# Designing a minibinder against a DUF1684 protein

The target is a DUF1684 domain-containing protein from Actinomycetes.

Target sequence: MTLADTVTDVDAFARDWENWHETLEEGRRAPHGFLAYAGFHVLGAEPRRFDGVPGAWSTGEGGPVVELADGETLVIGGTPVTGRHEYGVIGERTFHSADHVTPEHGHVVVELSRRGGQDIVRPLRPDHVLRVGYRGTPAYAPDPRWVIEAVFEREQPRDIPISAAIPEITHTHSTPGRVRFTVDGASYALTLISRGPRVATLLFRDATSGVTTYAASRTLAVPLPDDSSDRVVLDFNRATNLQCAYTDYSPCPLAPPENHLPFAVEAGEKIPLDRTS

Starting binder sequence: MDFLIVREIMQKYPSPYDLDDFLEEFEDYFLDEYLEDFDLDDFFDPEEYEELLKKYKQQAEDFYLEHLFF

Predicted complex (target, then binder):
Amino acid sequence: MTLADTVTDVDAFARDWENWHETLEEGRRAPHGFLAYAGFHVLGAEPRRFDGVPGAWSTGEGGPVVELADGETLVIGGTPVTGRHEYGVIGERTFHSADHVTPEHGHVVVELSRRGGQDIVRPLRPDHVLRVGYRGTPAYAPDPRWVIEAVFEREQPRDIPISAAIPEITHTHSTPGRVRFTVDGASYALTLISRGPRVATLLFRDATSGVTTYAASRTLAVPLPDDSSDRVVLDFNRATNLQCAYTDYSPCPLAPPENHLPFAVEAGEKIPLDRTS
Amino acid sequence: MDFLIVREIMQKYPSPYDLDDFLEEFEDYFLDEYLEDFDLDDFFDPEEYEELLKKYKQQAEDFYLEHLFF
């Protein structure tokens, strides 16, 4: 490969990365994405009301309940609901949306979800200052040296506890195994978290964490090979921030201790420009 | 893209192992919306359609997998 070929490959690599990152950033700016979260309310047995959220919300053995006061309406599954609405027991990692159109905040979505064994209500407001003021996320210039070949070490699927950014929540995630790679002659094996049949997530920290990149964890999507191959590619240029880098209203999973790399991964997204809650 | 319809579709598919079924329903929705807006009916441009579908399908997939866990 000549110097001219190297520069040309680097330019094409950078353009592909920029196109990918622009698509990611466009998705982040969506009106009902995580930048619109305006609260994080853990439900208990006593009915409670939350600012900007219709109804009194509670949960128990029978699952979440909302009791709407006279004049309050939510749209659930396309149907206006008044009075008492019972959700039934909801599953871990599920969510349910209810629509609430207001003159003050436009189309608010009231999201009910179960995370770490807790039933949680979060309003999404498209006019939230975090969303409307979002200026994008800085990143390292993409560099082909951070495209690393690795070996997927398959393991019997098992559940592992993963700490969350919100201390009261502990996640349970499935792991399909580890990825192994070499940097400067040293071997590393990092634990993956399953994201369904075709993709896993690599949650990691490194020497840039808390210096140029988000202090807690960054994530890398890892497409899993089929049974005929153990080869995977780790493109750390595509490491991204989790929602909790931007907002206090997301219980993001954090990197397990074995995924704390002792060297600087000078690639991927950096500390966000703005953070409000 | 506004994720309202994605949120509606994904409630039917609460497991990450339902990803392909989710994406199939999203693609059916996207085609219907694209053709409805194309009521002027001069030309269907398959390259433009496929590029838009690829982008929005990726955004929908990313939203789906992320929001099942956050």
């Amino acid at each position: 490969m000549t110097l001219a070929d190297t520069v040309t490959d680097v330019d094409a690599f950078a353009r592909d990365w920029e196109n990918w990152h622009e698509t990611l950033e466009e998705g982040r700016r969506a009106p009902h994405g995580f930048l619109a979260y305006a609260g994080f309310h853990v439900l208990g047995a006593e009915p409670r009301r939350f600012d900007g959220v219709p109804g009194a919300w509670s949960t128990g053995e029978g699952g979440p309940v909302v009791e709407l006061a006279d004049g309050e309406t939510l749209v659930i599954g396309g149907t206006p609901v008044t009075g008492r609405h019972e959700y039934g027991v909801i599953g871990e990692r599920t969510f349910h949306s209810a629509d609430h159109v207001t003159p003050e905040h436009g189309h608010v979505v009231v999201e009910l979800s179960r995370r770490g064994g807790q039933d949680i209500v979060r309003p999404l407001r498209p006019d939230h200052v975090l969303r409307v003021g979002y200026r994008g996320t800085p990143a390292y210039a993409p560099d082909p040296r951070w495209v690393i070949e690795a070996v997927f070490e398959r393991e019997q699927p098992r559940d592992i506890p993963i700490s969350a950014a919100i201390p009261e929540i502990t996640h349970t995630h499935s792991t399909p195994g580890r990825v192994r790679f070499t940097v400067d002659g040293a071997s590393y094996a990092l634990t993956l978290i399953s994201r369904g049949p075709r993709v896993a997530t690599l949650l990691f920290r490194d020497a840039t964490s808390g210096v140029t990149t988000y202090a807690a964890s960054r994530t890398l999507a890892v497409p899993l090979p089929d049974d005929s191959s153990d080869r995977v590619v780790l493109d750390f240029n595509r490491a991204t921030n989790l929602q909790c880098a931007y907002t206090d209203y997301s219980p993001c999973p954090l990197a397990p201790p074995e995924n704390h790399l002792p060297f600087a991964v000078e690639a991927g997204e950096k500390i966000p420009l703005d953070r409000t809650s | 893209m506004d994720f309202l319809i994605v949120r509606e579709i994904m409630q039917k598919y609460p497991s990450p192992y339902d990803l392909d079924d989710f994406l199939e329903e999203f693609e059916d929705y996207f085609l219907d919306e694209y053709l409805e807006d194309f009521d002027l009916d001069d030309f269907f441009d398959p390259e433009e359609y496929e590029e838009l579908l690829k982008k929005y399908k990726q955004q929908a997939e990313d939203f789906y997998l992320e929001h099942l866990f956050f």

All structures and effects on binding described here come from computation, and none has been measured.

## Helix 1 and helix 3 of the binder

The first step makes the mutation L65→F in the template (the best design so far), and predicted affinity is essentially unchanged. In helix 3, L65 only grazes target R195, whereas phenylalanine packs against it. Elsewhere, binder Q58 gains contacts with target W20 and T23, but Q59 loses its hydrogen bond to target E26. Gains and losses may cancel, and the template keeps its leucine.

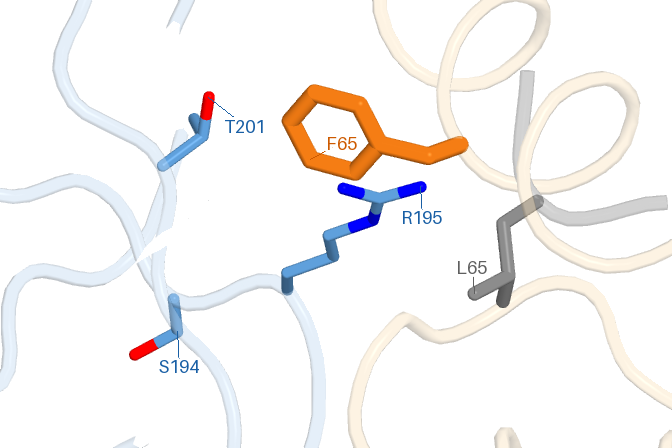
L65→F near target S194, R195 and T201, with the old side chain gray, the new one orange and the target's residues blue. Only one of the repeated predictions is pictured each time, with dashes for its possible hydrogen bonds; some don't hold up in repeat predictions, and the text doesn't count them.

Next comes D2→W, which is predicted to impair binding. The aspartate, just ahead of helix 1, forms a hydrogen bond to target H32, while tryptophan finds no stable contact. A small polar group probably suits this spot better than a bulky ring with nothing to rest on. D2 stays.

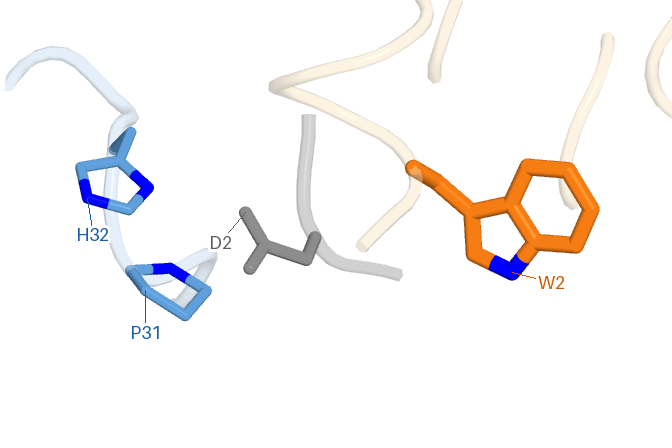
D2→W beside target P31 and H32.

With Q11→E, the design scores about level with the template. Both residues reach from helix 1 to form a hydrogen bond with the backbone of target S97, and the packing shifts from target H96 to F95. Their similar length and shared hydrogen bond may explain why the charge matters so little. The mutation is not adopted.

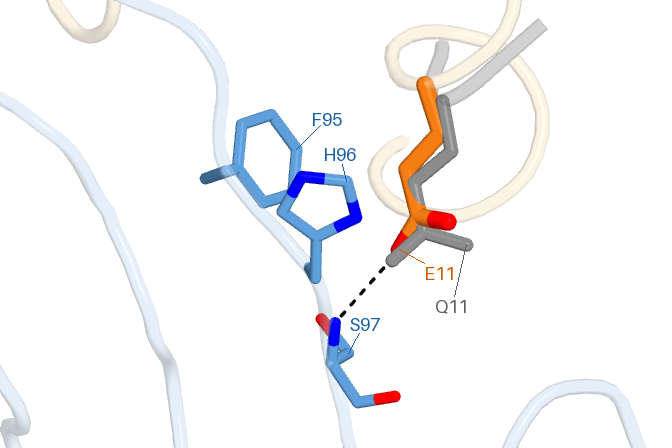
Q11→E with target F95, H96 and S97.

F63→L also leaves predicted affinity about where it was. This helix 3 phenylalanine merely brushes target H32 and G33, and leucine makes no lasting contact. There seems to be little to lose here in this template, which retains F63.

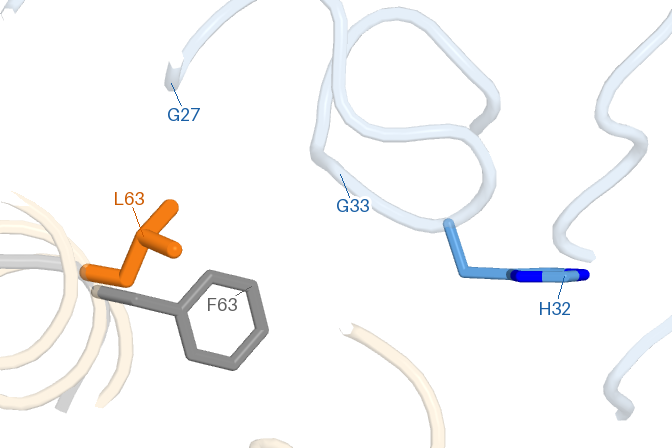
F63→L near target G27, H32 and G33.

By the model, F3→V makes binding neither more nor less likely. The phenylalanine in helix 1 lies against target G27 and A30, and valine lies against A30 and H32. The smaller hydrophobic side chain apparently finds an equivalent resting place, and the template is unchanged.

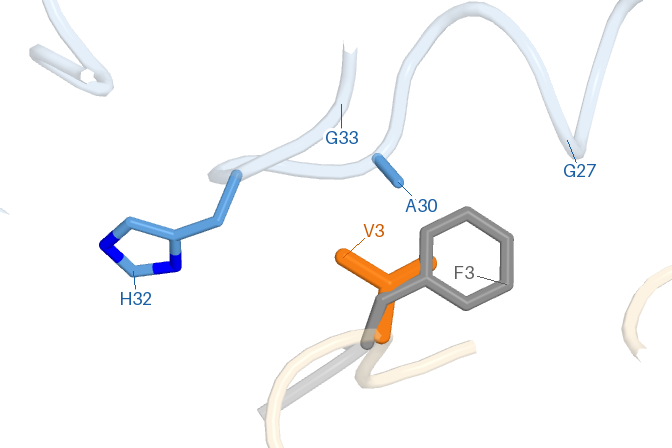
F3→V among target G27, A30, H32 and G33.

## Helix 2 and the flanking helices

When L23→Y/Q59→E is introduced, predicted affinity falls sharply. Binder L23, in helix 2, has no stable contact, and tyrosine only skims target R198. In helix 3, Q59 packs against target T23 and forms hydrogen bonds to its backbone and to E26. Glutamate keeps the packing, loses both bonds and puts a negative charge close to E26. Repulsion is a plausible cause, although the paired mutations cannot be judged separately. Both are discarded.

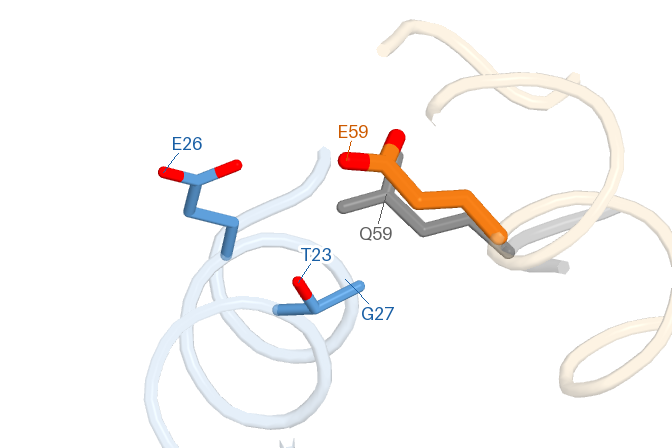
Q59→E with target T23, E26 and G27.

L19→Y has no appreciable effect on predicted binding. Like the leucine it replaces in helix 2, tyrosine makes only glancing contact with target R198. The larger ring seems to add little, so the binder keeps L19.

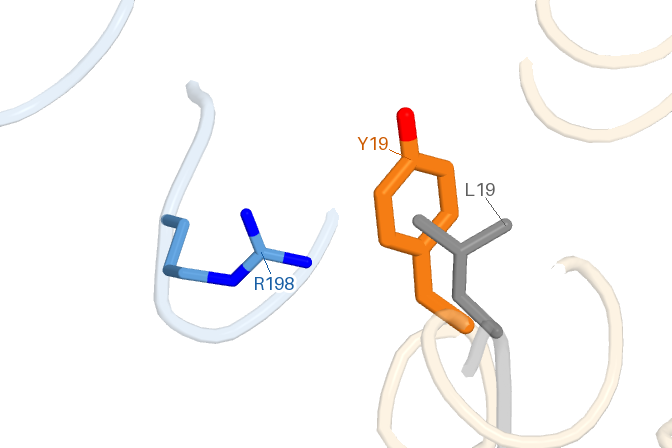
L19→Y beside target R198.

The pair D2→L/L23→D is inferior to the template by the score. The new aspartate forms a salt bridge with target R198, but leucine at position 2 gives up the hydrogen bond to target H32. Binder R7 also loses its salt bridge to target E111. The result agrees with D2→W in suggesting a preference for aspartate at position 2, though burying less hydrophobic surface within the binder at position 23 could also contribute. Neither mutation is kept.

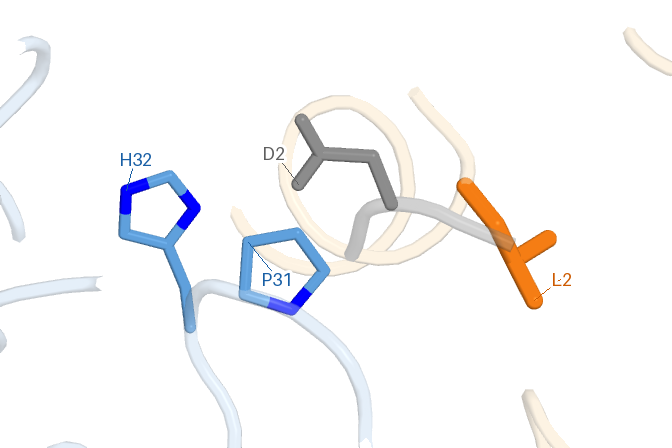
D2→L beside target P31 and H32.

## The target surface from T23 to H32

F3→W/Q59→V is predicted to improve binding. Tryptophan preserves the packing against target G27 and A30 and extends it to P31. Valine still rests on target T23, without the glutamine's hydrogen bonds, while binder Y56 now bonds to target E26. A broad ring suits a surface of small residues, and valine, unlike glutamate, brings no charge near E26. Either mutation could account for the gain.

The hydrogen bond from binder D2 to target H32 disappears here too, so its loss alone may not explain the earlier results at position 2. This design becomes the template.

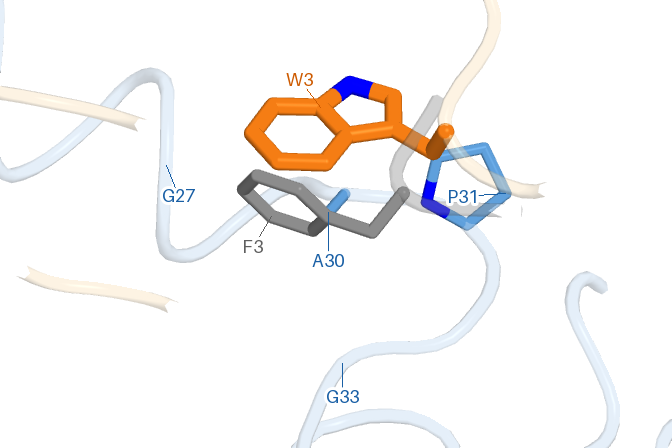
F3→W with target G27, A30, P31 and G33.

After R7→V, the design is far less likely to bind, by the model. From helix 1, the arginine packs against target F95, forms hydrogen bonds to S97 and the H32 backbone, and makes a salt bridge with E111. Valine is too short and nonpolar for these roles and only grazes H32. Losing this network probably explains the size of the drop, and R7 is retained.

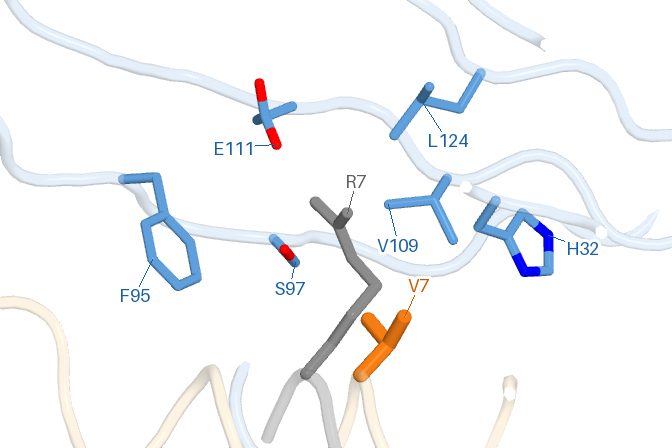
R7→V among target H32, F95, S97, V109, E111 and L124.

## Along helix 3

Predicted affinity rises with D62→H/H67→I. Binder D62 has no stable contact, whereas histidine packs against target L24 and T240. At position 67, isoleucine gives up a hydrogen bond to target E111 but keeps the packing against F95 and the backbone hydrogen bond to R115. The new contact at 62 may help, as may a more hydrophobic partner for F95, but this step cannot distinguish them. Both mutations enter the template.

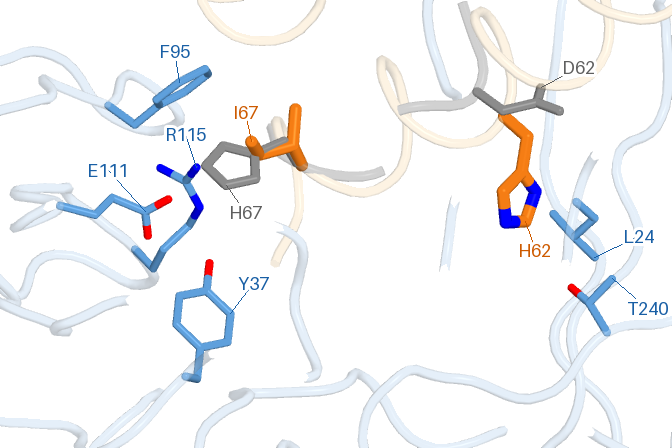
D62→H/H67→I with target L24, Y37, F95, E111, R115 and T240.

F69→Q is predicted to impair binding severely. The phenylalanine packs against target R93, H173 and R195, whose flat side-chain groups make good partners for an aromatic ring. Glutamine manages only faint contacts with target R195, T201 and P253. A flexible polar side chain appears unable to fill this site, so F69 stays.

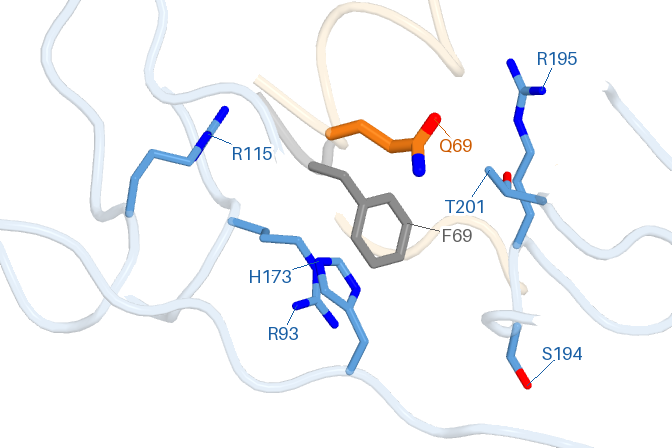
F69→Q among target R93, R115, H173, S194, R195 and T201.

K55→R proves superior to the template by the score. Lysine packs against target N19 and T23. Arginine keeps both contacts, reaches target W20, and adds hydrogen bonds to T23 and the N19 backbone. Since the charge is the same, the benefit probably comes from arginine's greater reach and extra hydrogen-bond donors. The mutation is carried forward.

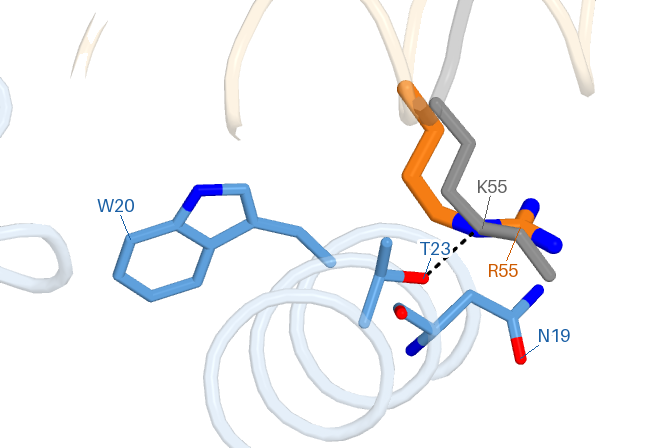
K55→R with target N19, W20 and T23.

With L68→I/F69→Y, predicted affinity holds roughly steady. Leucine packs against target R93 and makes a backbone hydrogen bond to R115, while isoleucine only brushes these residues. Tyrosine keeps the phenylalanine's packing against target R93 and R195 and also meets H173. The contrast with glutamine suggests that the ring is what matters at 69, although opposing effects of the two mutations cannot be excluded. The template remains as it is.

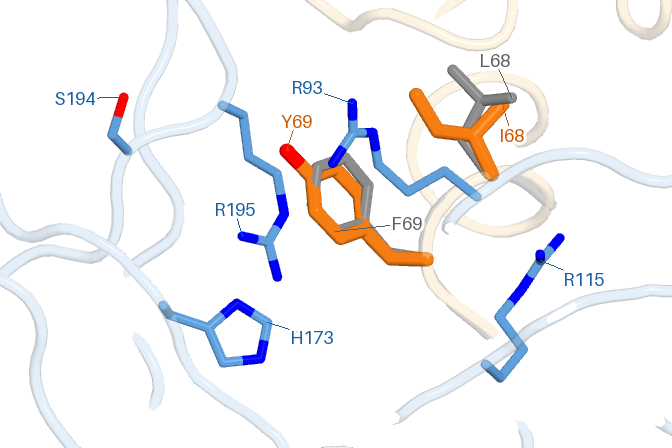
L68→I/F69→Y with target R93, R115, H173, S194 and R195.

## The resulting interface

The best design carries F3→W/K55→R/Q59→V/D62→H/H67→I. It is far superior to the starting binder by the score, and its interface is predicted with confidence.

Final binder sequence: MDWLIVREIMQKYPSPYDLDDFLEEFEDYFLDEYLEDFDLDDFFDPEEYEELLKRYKQVAEHFYLEILFF

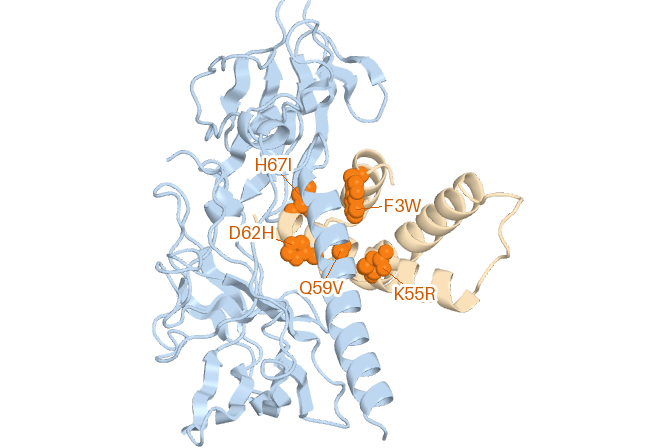
The final complex, with the target pale blue, the binder pale orange and the side chains that differ from the start shown as orange spheres.

The predictions most clearly favor a long, positively charged residue at binder position 7, to reach target S97 and E111, and an aromatic ring at 69, against target R93 and R195. They also prefer arginine to lysine at 55, beside target N19, W20 and T23.

Along the target surface from T23 to A30, they favor packing by uncharged side chains, supplied by binder W3, V59 and H62, while W3 and Y56 form hydrogen bonds to target E26. Target F95 is met by hydrophobic residues, including binder M10 and I67. The mutations at 3, 59, 62 and 67 have their support only as pairs. Binder D20 forms a salt bridge with target R198, and F70 packs against target L242, Q243, C252 and P253, but neither position is tested.

The predictions argue against a short nonpolar residue at 7, a flexible polar one at 69 and large hydrophobic ones at 2. More tentatively, they discourage a negative charge at 59, close to target E26. The substitutions tried at binder positions 11, 19, 63 and 65 make little difference to predicted binding.